Changing a minibinder against Ribonuclease VapC

The target was Ribonuclease VapC: MTAEHDGILDTSVVIALEHQDPSTLPLFPAITAVTLAELSAGPLAATDETTRANRQVRLQAVEASFDPIPLDADAARAFGRVAASLRATGRKRSARAYDALIAATAISRGLPVYTLNPDDFAGIDGLDVRTPRRPRREPED

The starting minibinder was: MKRLRMKDARREEEDDDDDESDDERELKRRLFVLLAFYDFVVTLMKAAKKTGDEEQVSSFKSFKERILEEIERLAERLER

The predicted pose of the binder on its target:
């Protein structure tokens, strides 16, 4: 039985992880193979050396820290239902294949998706979508 | 140095740790995940320091300190 505090971080959360309040992240975070694929493309797409170096370090840290959930047959079957949900909303262009694959993985495992862009997951039946929050700075007196 | 991994906090077959309560085992798993987050952030912060990105360093430092607060809270629960 999966703990209620498990959750999948989508790519947006992983690339901005340090800007979030860690108490609003899942206690047992996971990523999908799709997120690893998106991160792996990041250094190669960089147009300057500082951006490339930063993306490479994050990719290396992610690969060392996570064992991504694979896109297995259960996720592939869930993808059909996700795609149907997105077509029913009438906006096929708004549903990126990567977001749909992350959602399918989450649905197949019964896990919520944590994202900074919840609108990208809107309309997908059976998906629990959560948004981490930024840390609150202590107010001055 | 060997890095901590999030997957190493996953539940394993429970055939050799029968004396721990499920709550205590869960707290230890949560503590391990927070330590892995700490290690992750320290790695990224060191890289940001080398590039001189002070805004990024500040963000990593803030995140690290909040992780330390959660680690301390959980460690106190495990003591009692």
């Amino acid at each position: 039985m999966t703990a209620e505090h498990d959750g999948i971080l989508d790519t947006s959360v992983v690339i901005a992880l340090e800007h979030q309040d860690p108490s609003t992240l899942p206690l047992f975070p996971a990523i999908t193979a799709v997120t690893l694929a998106e991160l792996s493309a990041g250094p190669l797409a960089a147009t300057d050396e500082t951006t490339r170096a930063n993306r490479q370090v994050r990719l290396q840290a992610v690969e060392a820290s996570f064992d991504p959930i694979p896109l297995d047959a259960d996720a592939a079957r869930a993808f059909g239902r996700v795609a149907a949900s997105l077509r029913a909303t009438g906006r096929k262009r708004s549903a990126r294949a990567y977001d749909a694959l992350i959602a399918a993985t989450a649905i197949s495992r019964g896990l919520p998706v944590y994202t900074l862009n919840p609108d990208d997951f809107a309309g997908i039946d059976g998906l629990d979508v959560r948004t981490p929050r930024r840390p609150r700075r202590e107010p001055e007196d | 140095m060997k890095r901590l991994r999030m997957k190493d906090a996953r539940r394993e077959e429970e055939d050799d740790d029968d004396d721990e309560s499920d709550d205590e085992r869960e707290l230890k798993r949560r503590l391990f995940v927070l330590l892995a987050f700490y290690d992750f952030v320290v790695t990224l912060m060191k890289a940001a320091k080398k590039t001189g990105d002070e805004e990024q360093v500040s963000s990593f430092k803030s995140f690290k300190e909040r992780i330390l607060e959660e680690i301390e809270r959980l460690a106190e629960r495990l003591e009692r």

All structures and binding outcomes here were computed, not measured.

The first design made the change E70D in the binder's second helix, where Glu70 only grazed target Ser23. Once E70D was introduced, the predicted binding became far weaker, and the starting minibinder remained the parent sequence. The variant had no reliable pose. So faint a contact does not explain the loss, though aspartate's poorer fit to helices may have mattered.

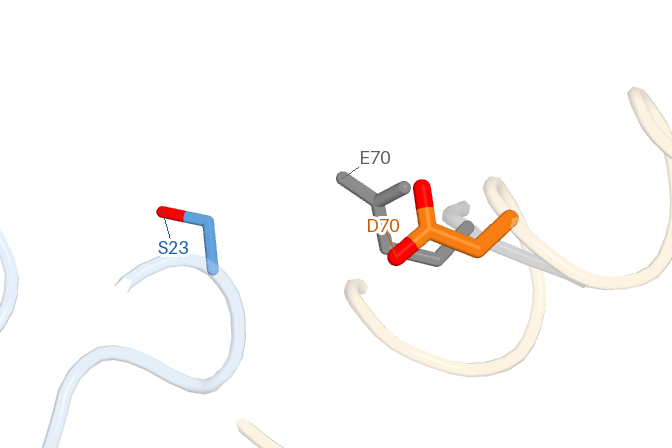
E70D beside target Ser23, with the old side chain gray, the new one orange and the target blue. In every panel, a dashed line is a polar contact in that particular model; the description keeps to bonds found in a majority of the models.

F37N replaced a first-helix phenylalanine that rested against target Leu17 and Pro29. The change rendered the binder far less potent in the prediction and was dropped. No dependable pose emerged, plausibly because a small polar amide cannot cover that nonpolar patch as an aromatic ring does.

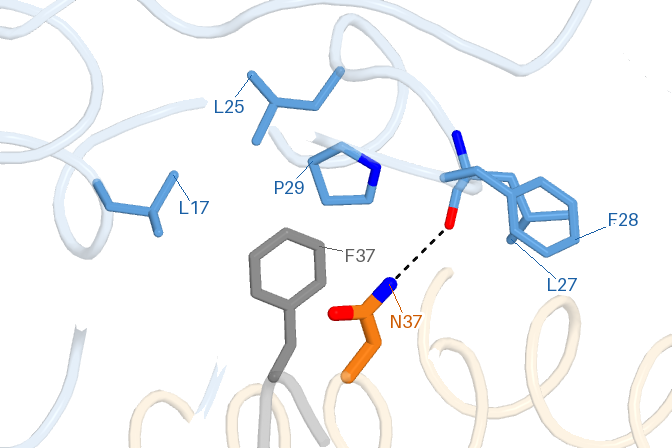
F37N with target Leu17, Leu25 and Pro29.

F60V shrank a second-helix residue that lay against target Glu18. This variant was predicted to bind better and became the parent sequence. Val60 still met Glu18, while binder Phe37 and Thr43 gained contacts with target Leu25 and Ala61. A hydrogen bond to the target backbone appeared at binder Arg5, and one disappeared at Arg66. Removing the bulky ring may have let the helices settle more snugly.

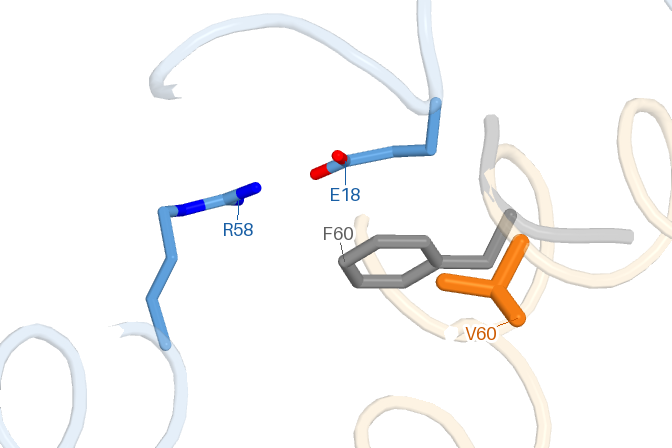
F60V with target Glu18 and Arg58.

Next door, S59I replaced a serine that hydrogen-bonded to target His19. The variant's computed affinity was higher than that of the parent sequence, and the change was kept. Ile59 lay against target Glu18 and His19, and binder Leu44 also reached Glu18, although binder Phe63 left target Leu17. Even polar residues offer carbon surfaces, and covering these was probably worth more than the hydrogen bond.

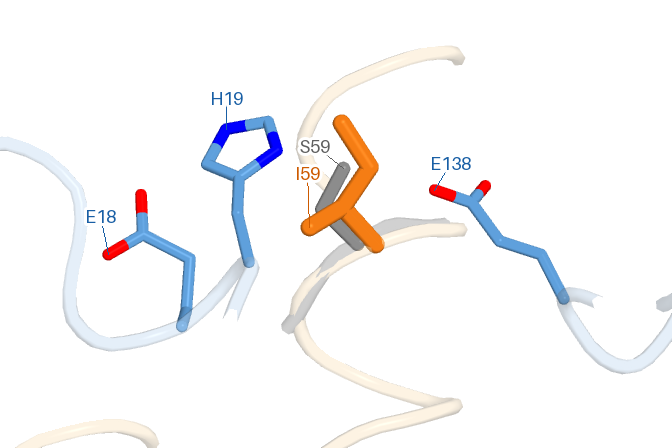
S59I with target Glu18, His19 and Glu138.

R29Q altered a first-helix arginine that leaned on target Phe28. Against the parent sequence, predicted binding was roughly a tie, so the change was not kept. Gln29 leaned on the same ring, suggesting that this contact did not need a positive charge.

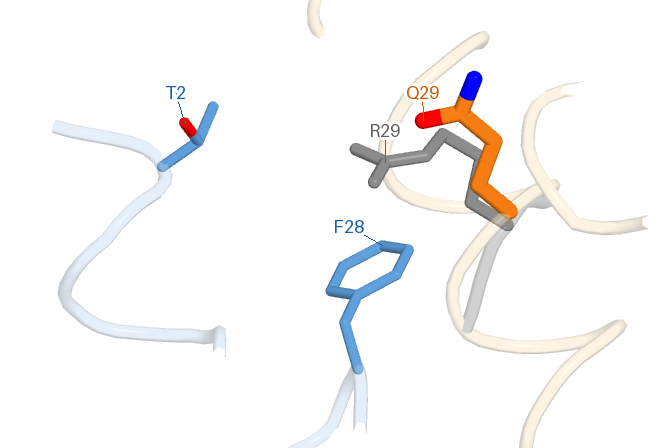
R29Q with target Thr2 and Phe28.

The next design was A9F/F40I/Q56R/I59Q. In the binder, loop residue Ala9 had no steady partner, Phe40 covered target Leu17, Ala61 and Val62, Gln56 hydrogen-bonded to target Glu18, and Ile59 touched Glu18 and His19. Taken together, the changes appeared to disfavor predicted binding strongly, and they were discarded. The binder could not be placed with confidence. Disturbing nonpolar packing on both helices is a possible cause, but no single change can be blamed.

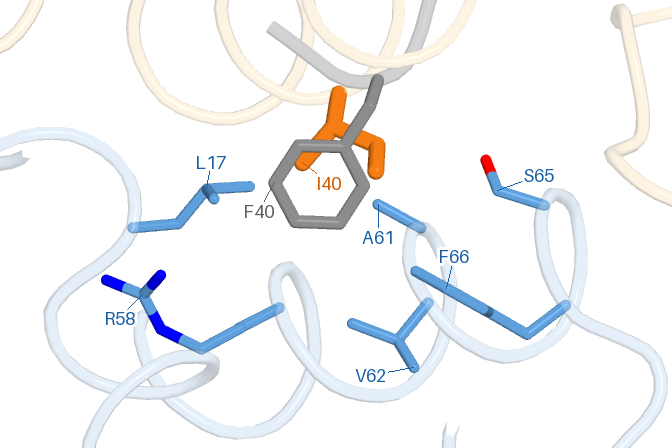
F40I with target Leu17, Ala61 and Val62.

R5Y/A47N changed binder Arg5, a loop residue hydrogen-bonded to the backbone of target Glu63, Ala64 and Phe66, and first-helix Ala47, which touched target Val57. With the pair introduced, the binder was modelled as tighter and became the parent sequence.

The pose shifted. Tyr5 nestled among target Asp6, Phe28, Pro29, Ala30 and Ile69, hydrogen-bonding to Asp6 and pairing its backbone with that of target Asp67. Asn47 kept the Val57 contact and added a hydrogen bond to target Asn54. These gains apparently outweighed lost loop contacts, including binder Lys7's salt bridge to Asp67, though neither change was tested alone.

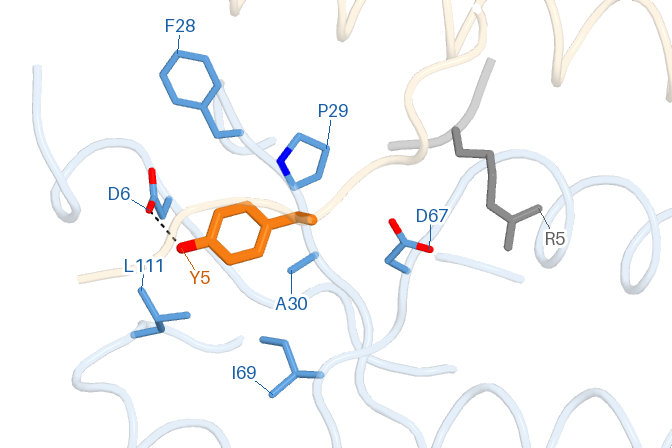
R5Y with target Asp6, Phe28, Pro29 and Ile69, the old binder laid onto the new pose.

R3V/E26I/V33N/F40M followed. Binder Arg3 had formed a salt bridge with target Asp6. Along the first helix, Glu26 touched target Phe28, Val33 touched Phe28 and Pro29, and Phe40 covered target Leu17, Ala61 and Val62. The set left the binder about equally potent in the prediction and was not adopted. Ile26 stayed on Phe28 and Met40 extended to target Ser65 and Phe66, but Val3 had no steady partner and Asn33 only skimmed the surface. Gains and losses may have cancelled.

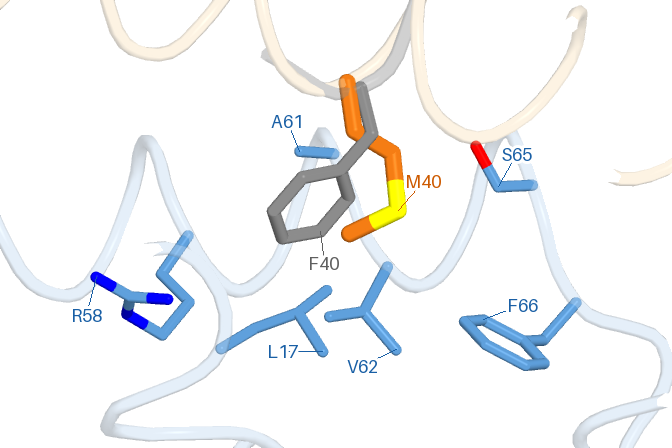
F40M with target Leu17, Ala61, Ser65 and Phe66.

M1L/Y5M/I59V/F63I involved the binder's unengaged Met1, Tyr5 in its niche by target Asp6 and Phe28, Ile59 on target Glu18 and His19, and Phe63 on target Glu18, Gln20 and Pro22. This variant was expected to bind worse and was set aside. It took a different pose, with neither Leu1 nor Met5 holding the target. Val59 met target Glu18 and Pro22, and Ile63 met target Leu17, Pro22 and Leu25. Losing the tyrosine anchor may have contributed, as may shrinking the helix side chains.

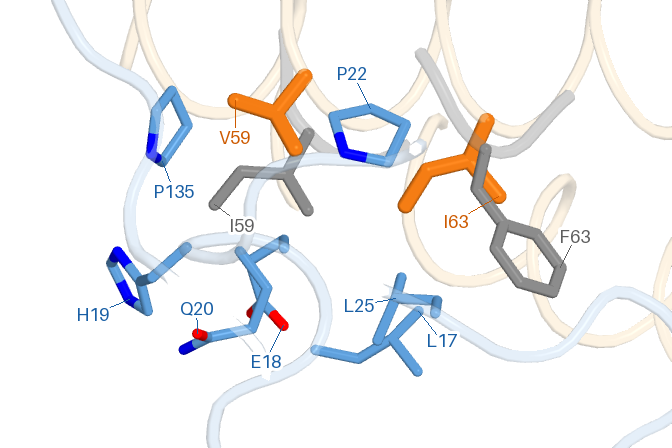
F63I and I59V with target Leu17, Glu18, His19 and Pro22, the old binder laid onto the new pose.

E26I/F40M/T51Q/E79A revisited binder Glu26, on target Phe28, and binder Phe40, on target Leu17, Ala61 and Val62. The binder's Thr51 and Glu79 had no lasting contacts. The variant's predicted affinity was higher, and all four changes were carried forward.

Ile26 lay on Phe28, Met40 spanned target Leu17, Ala61, Ser65 and Phe66, and binder Arg30 gained a hydrogen bond to the backbone of target Pro26. Gln51 brushed target Thr50, Ala53 and Asn54, while Ala79 remained unengaged. Isoleucine plausibly suits an aromatic neighbor, and flexible methionine can follow an uneven surface. Yet the same two changes had brought no net gain alongside R3V/V33N, so the credit belongs to the set.

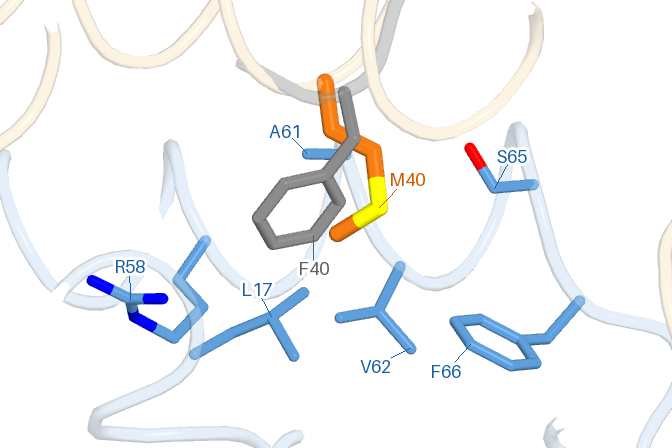
F40M among target Leu17, Ala61, Val62, Ser65 and Phe66.

E14A removed a charge from a binder loop position with no steady target contact. Set against the parent sequence, it came to a near draw in computed binding and was not kept. Ala14 found no partner either, which probably explains the indifference.

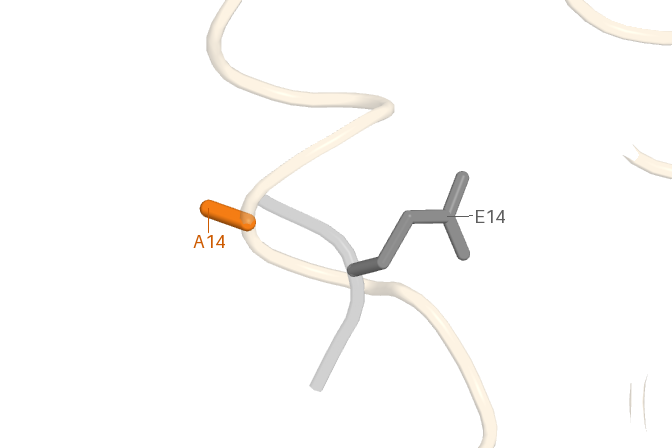
E14A, with no target residue near enough to draw.

R30H replaced the first-helix arginine that hydrogen-bonded to the backbone of target Pro26 and Leu27 and rested on Leu27. Taken on its own, R30H appeared to disfavor modelled binding severely, and it was rejected. No trustworthy pose remained. Histidine is shorter and mostly uncharged, so it probably could not reproduce arginine's grip on the backbone.

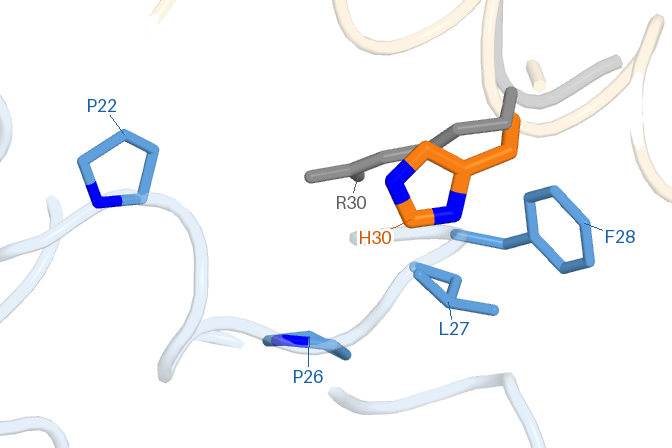
R30H with target Pro26, Leu27 and Phe28, the variant laid onto the earlier design's pose.

R29F/F37Y/L44F/Q51A ran along the binder's first helix. Arg29 had touched target Phe28, Phe37 target Leu17, Leu25 and Pro29, and Leu44 target Glu18, while Gln51 grazed the area around target Asn54. Once these changes were introduced, predicted binding became much weaker, and the parent sequence stood. There was no reliable pose to inspect. A hydroxyl in the nonpolar patch or crowding by the added rings could be responsible, but this design could not separate them.

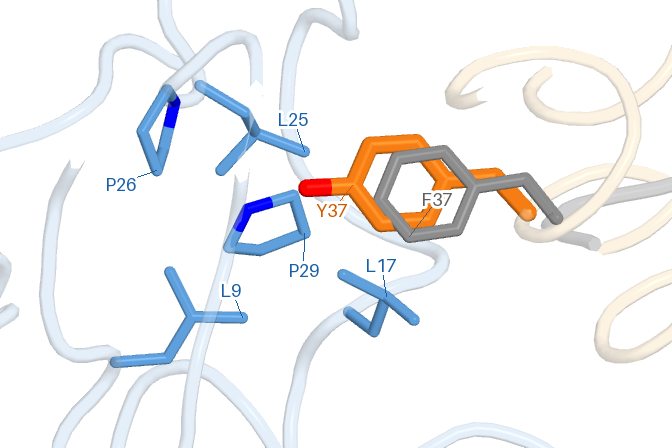
F37Y with target Leu17, Leu25 and Pro29.

A36T enlarged a first-helix alanine that scarcely reached target Ser65. The change left the binder's expected potency about equal and was not retained. Thr36 made fuller contact with Ser65, but that small addition apparently counted for little.

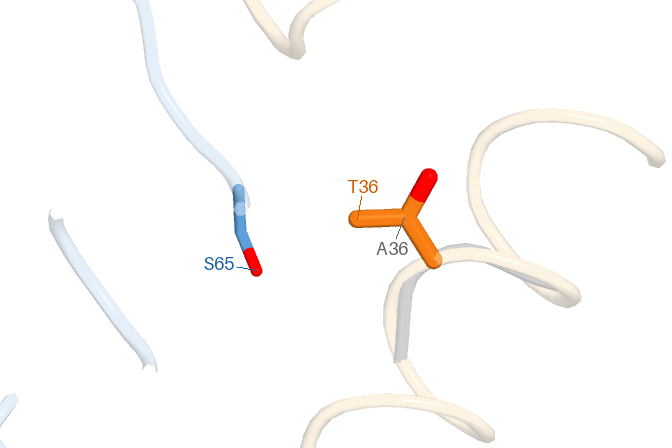
A36T with target Ser65.

V60K put a positive charge where binder Val60 touched target Glu18. This variant was predicted to bind about the same, so valine stayed. Lys60 formed a salt bridge with Glu18 but sat near the like charge of target Arg58, and binder Gln56 lost its hydrogen bond to Glu18. Those costs may have offset the new attraction.

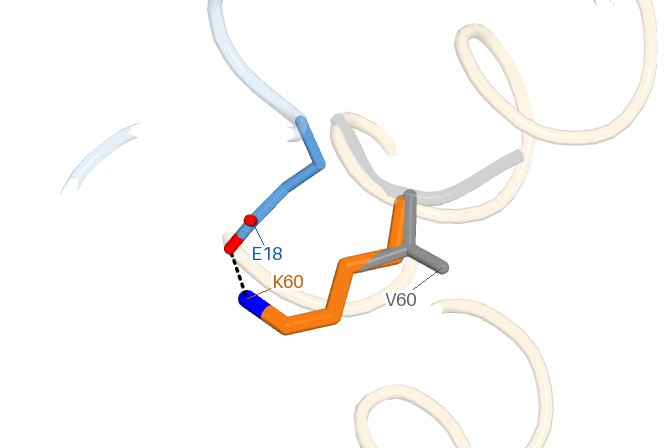
V60K with target Glu18.

Q56H exchanged the second-helix glutamine that hydrogen-bonded to target Glu18. The modelled affinity seemed essentially unchanged, and the parent sequence was retained. His56 kept a hydrogen bond to Glu18 and also lay against it, suggesting that either polar side chain could serve.

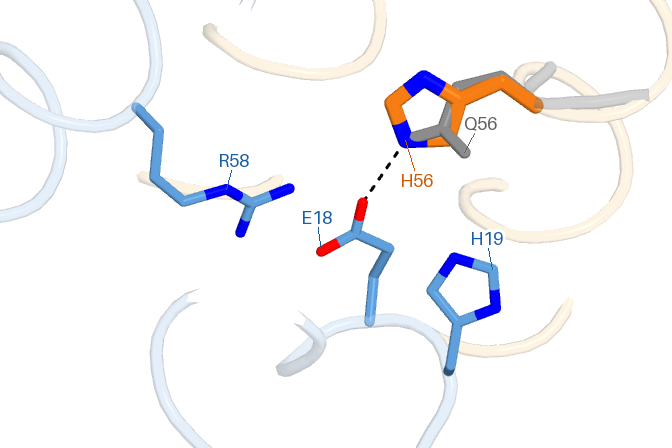
Q56H with target Glu18, His19 and Arg58.

R66M replaced a second-helix arginine that formed a salt bridge with target Asp21 and touched target Pro22 and Pro135. Between variant and parent sequence, predicted binding was about level, and arginine stayed. Met66 rested on Asp21 and Pro22 without the charge pair. Salt bridges that compete with water often contribute little, which may have applied here.

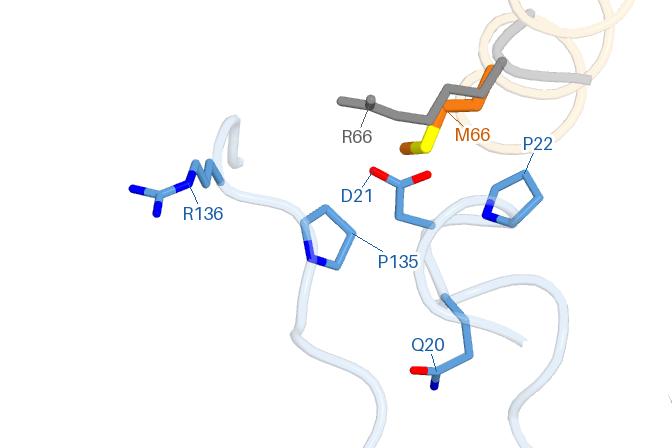
R66M with target Asp21, Pro22 and Pro135.

K7I altered a binder loop lysine that hydrogen-bonded to the backbone of target Glu63 and Ser65 and lay along target Ser65, Phe66 and Asp67. On its own, K7I appeared roughly neutral for computed binding and was not adopted. Ile7 moved to target Ile69 and binder Arg10 approached the like-charged target Arg109, while binder Tyr5 lost target Asp6 and Phe28. The loop seemingly traded one arrangement for a comparable one.

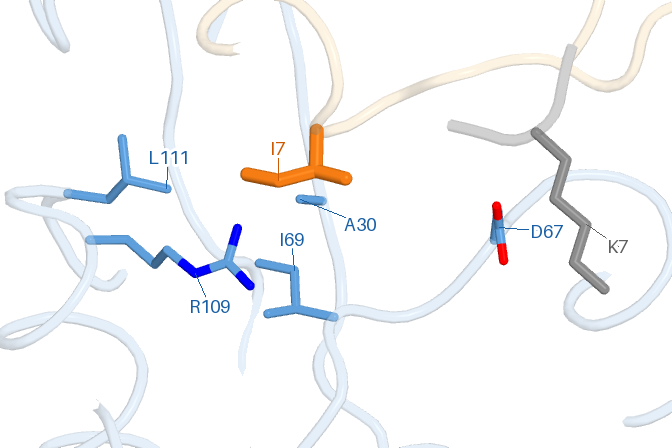
K7I with target Asp67, Ile69 and Arg109, the old binder laid onto the new pose.

N47H replaced the binder asparagine that hydrogen-bonded to target Asn54 and touched target Val57. With N47H introduced, the binder was predicted to be neither appreciably tighter nor weaker, and the change was left out. His47 preserved both contacts and added target Ala53, while binder Tyr5 again lost target Asp6 and Phe28. Histidine probably did much the same job as asparagine.

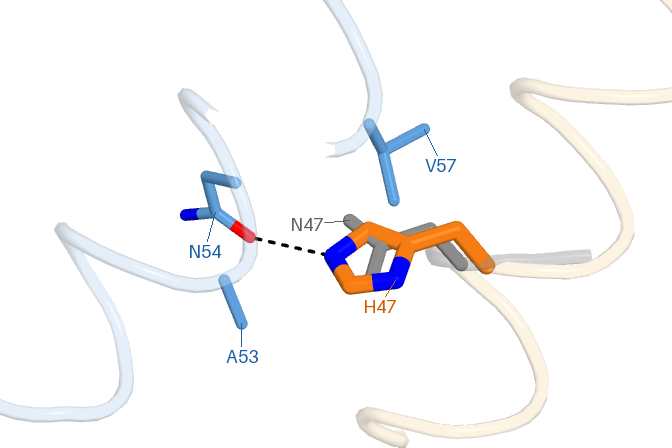
N47H with target Ala53, Asn54 and Val57.

The best design overall carried R5Y/E26I/F40M/A47N/T51Q/S59I/F60V/E79A. It was predicted to bind far better than the start, with a confidently modelled interface.

Its sequence was: MKRLYMKDARREEEDDDDDESDDERILKRRLFVLLAFYDMVVTLMKNAKKQGDEEQVSIVKSFKERILEEIERLAERLAR

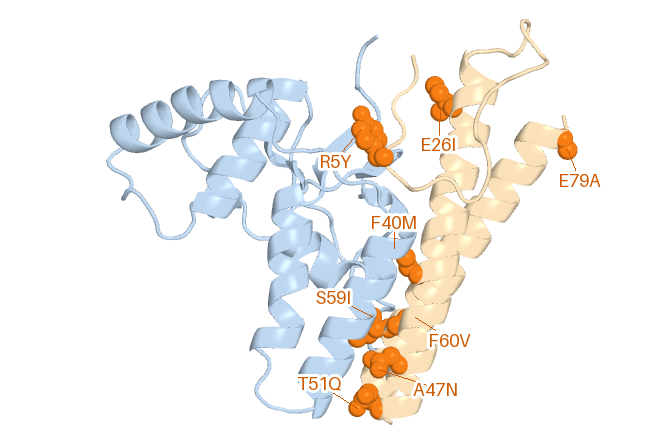
The final complex, with the target pale blue, the binder pale orange and side chains that differ from the start as orange spheres.

Against this target, the predictions favored a largely nonpolar face on the binder's first helix: Ile26 and Val33 over target Phe28 and Pro29, Phe37 on the patch around target Leu17 and Leu25, and Met40 reaching toward target Phe66. Polar groups flanked that face, with binder Arg30 holding the target backbone and asparagine or histidine at position 47 meeting target Asn54. In the binder's loop, Tyr5 offered both a ring and a hydrogen bond. The gains involving positions 5, 26, 40 and 47 came only in combinations.

On the second helix, the predictions favored surrounding target Glu18 with a hydrogen-bond donor at 56, isoleucine over serine at 59, and valine or lysine over phenylalanine at 60, while binder Phe63 and Ile67 covered target Pro22. Charges at binder positions 7, 14, 29 and 66 seemed individually dispensable. The clearest things to avoid were a small polar residue at 37, histidine in place of Arg30, and aspartate at 70, a position that proved sensitive despite hardly meeting the target.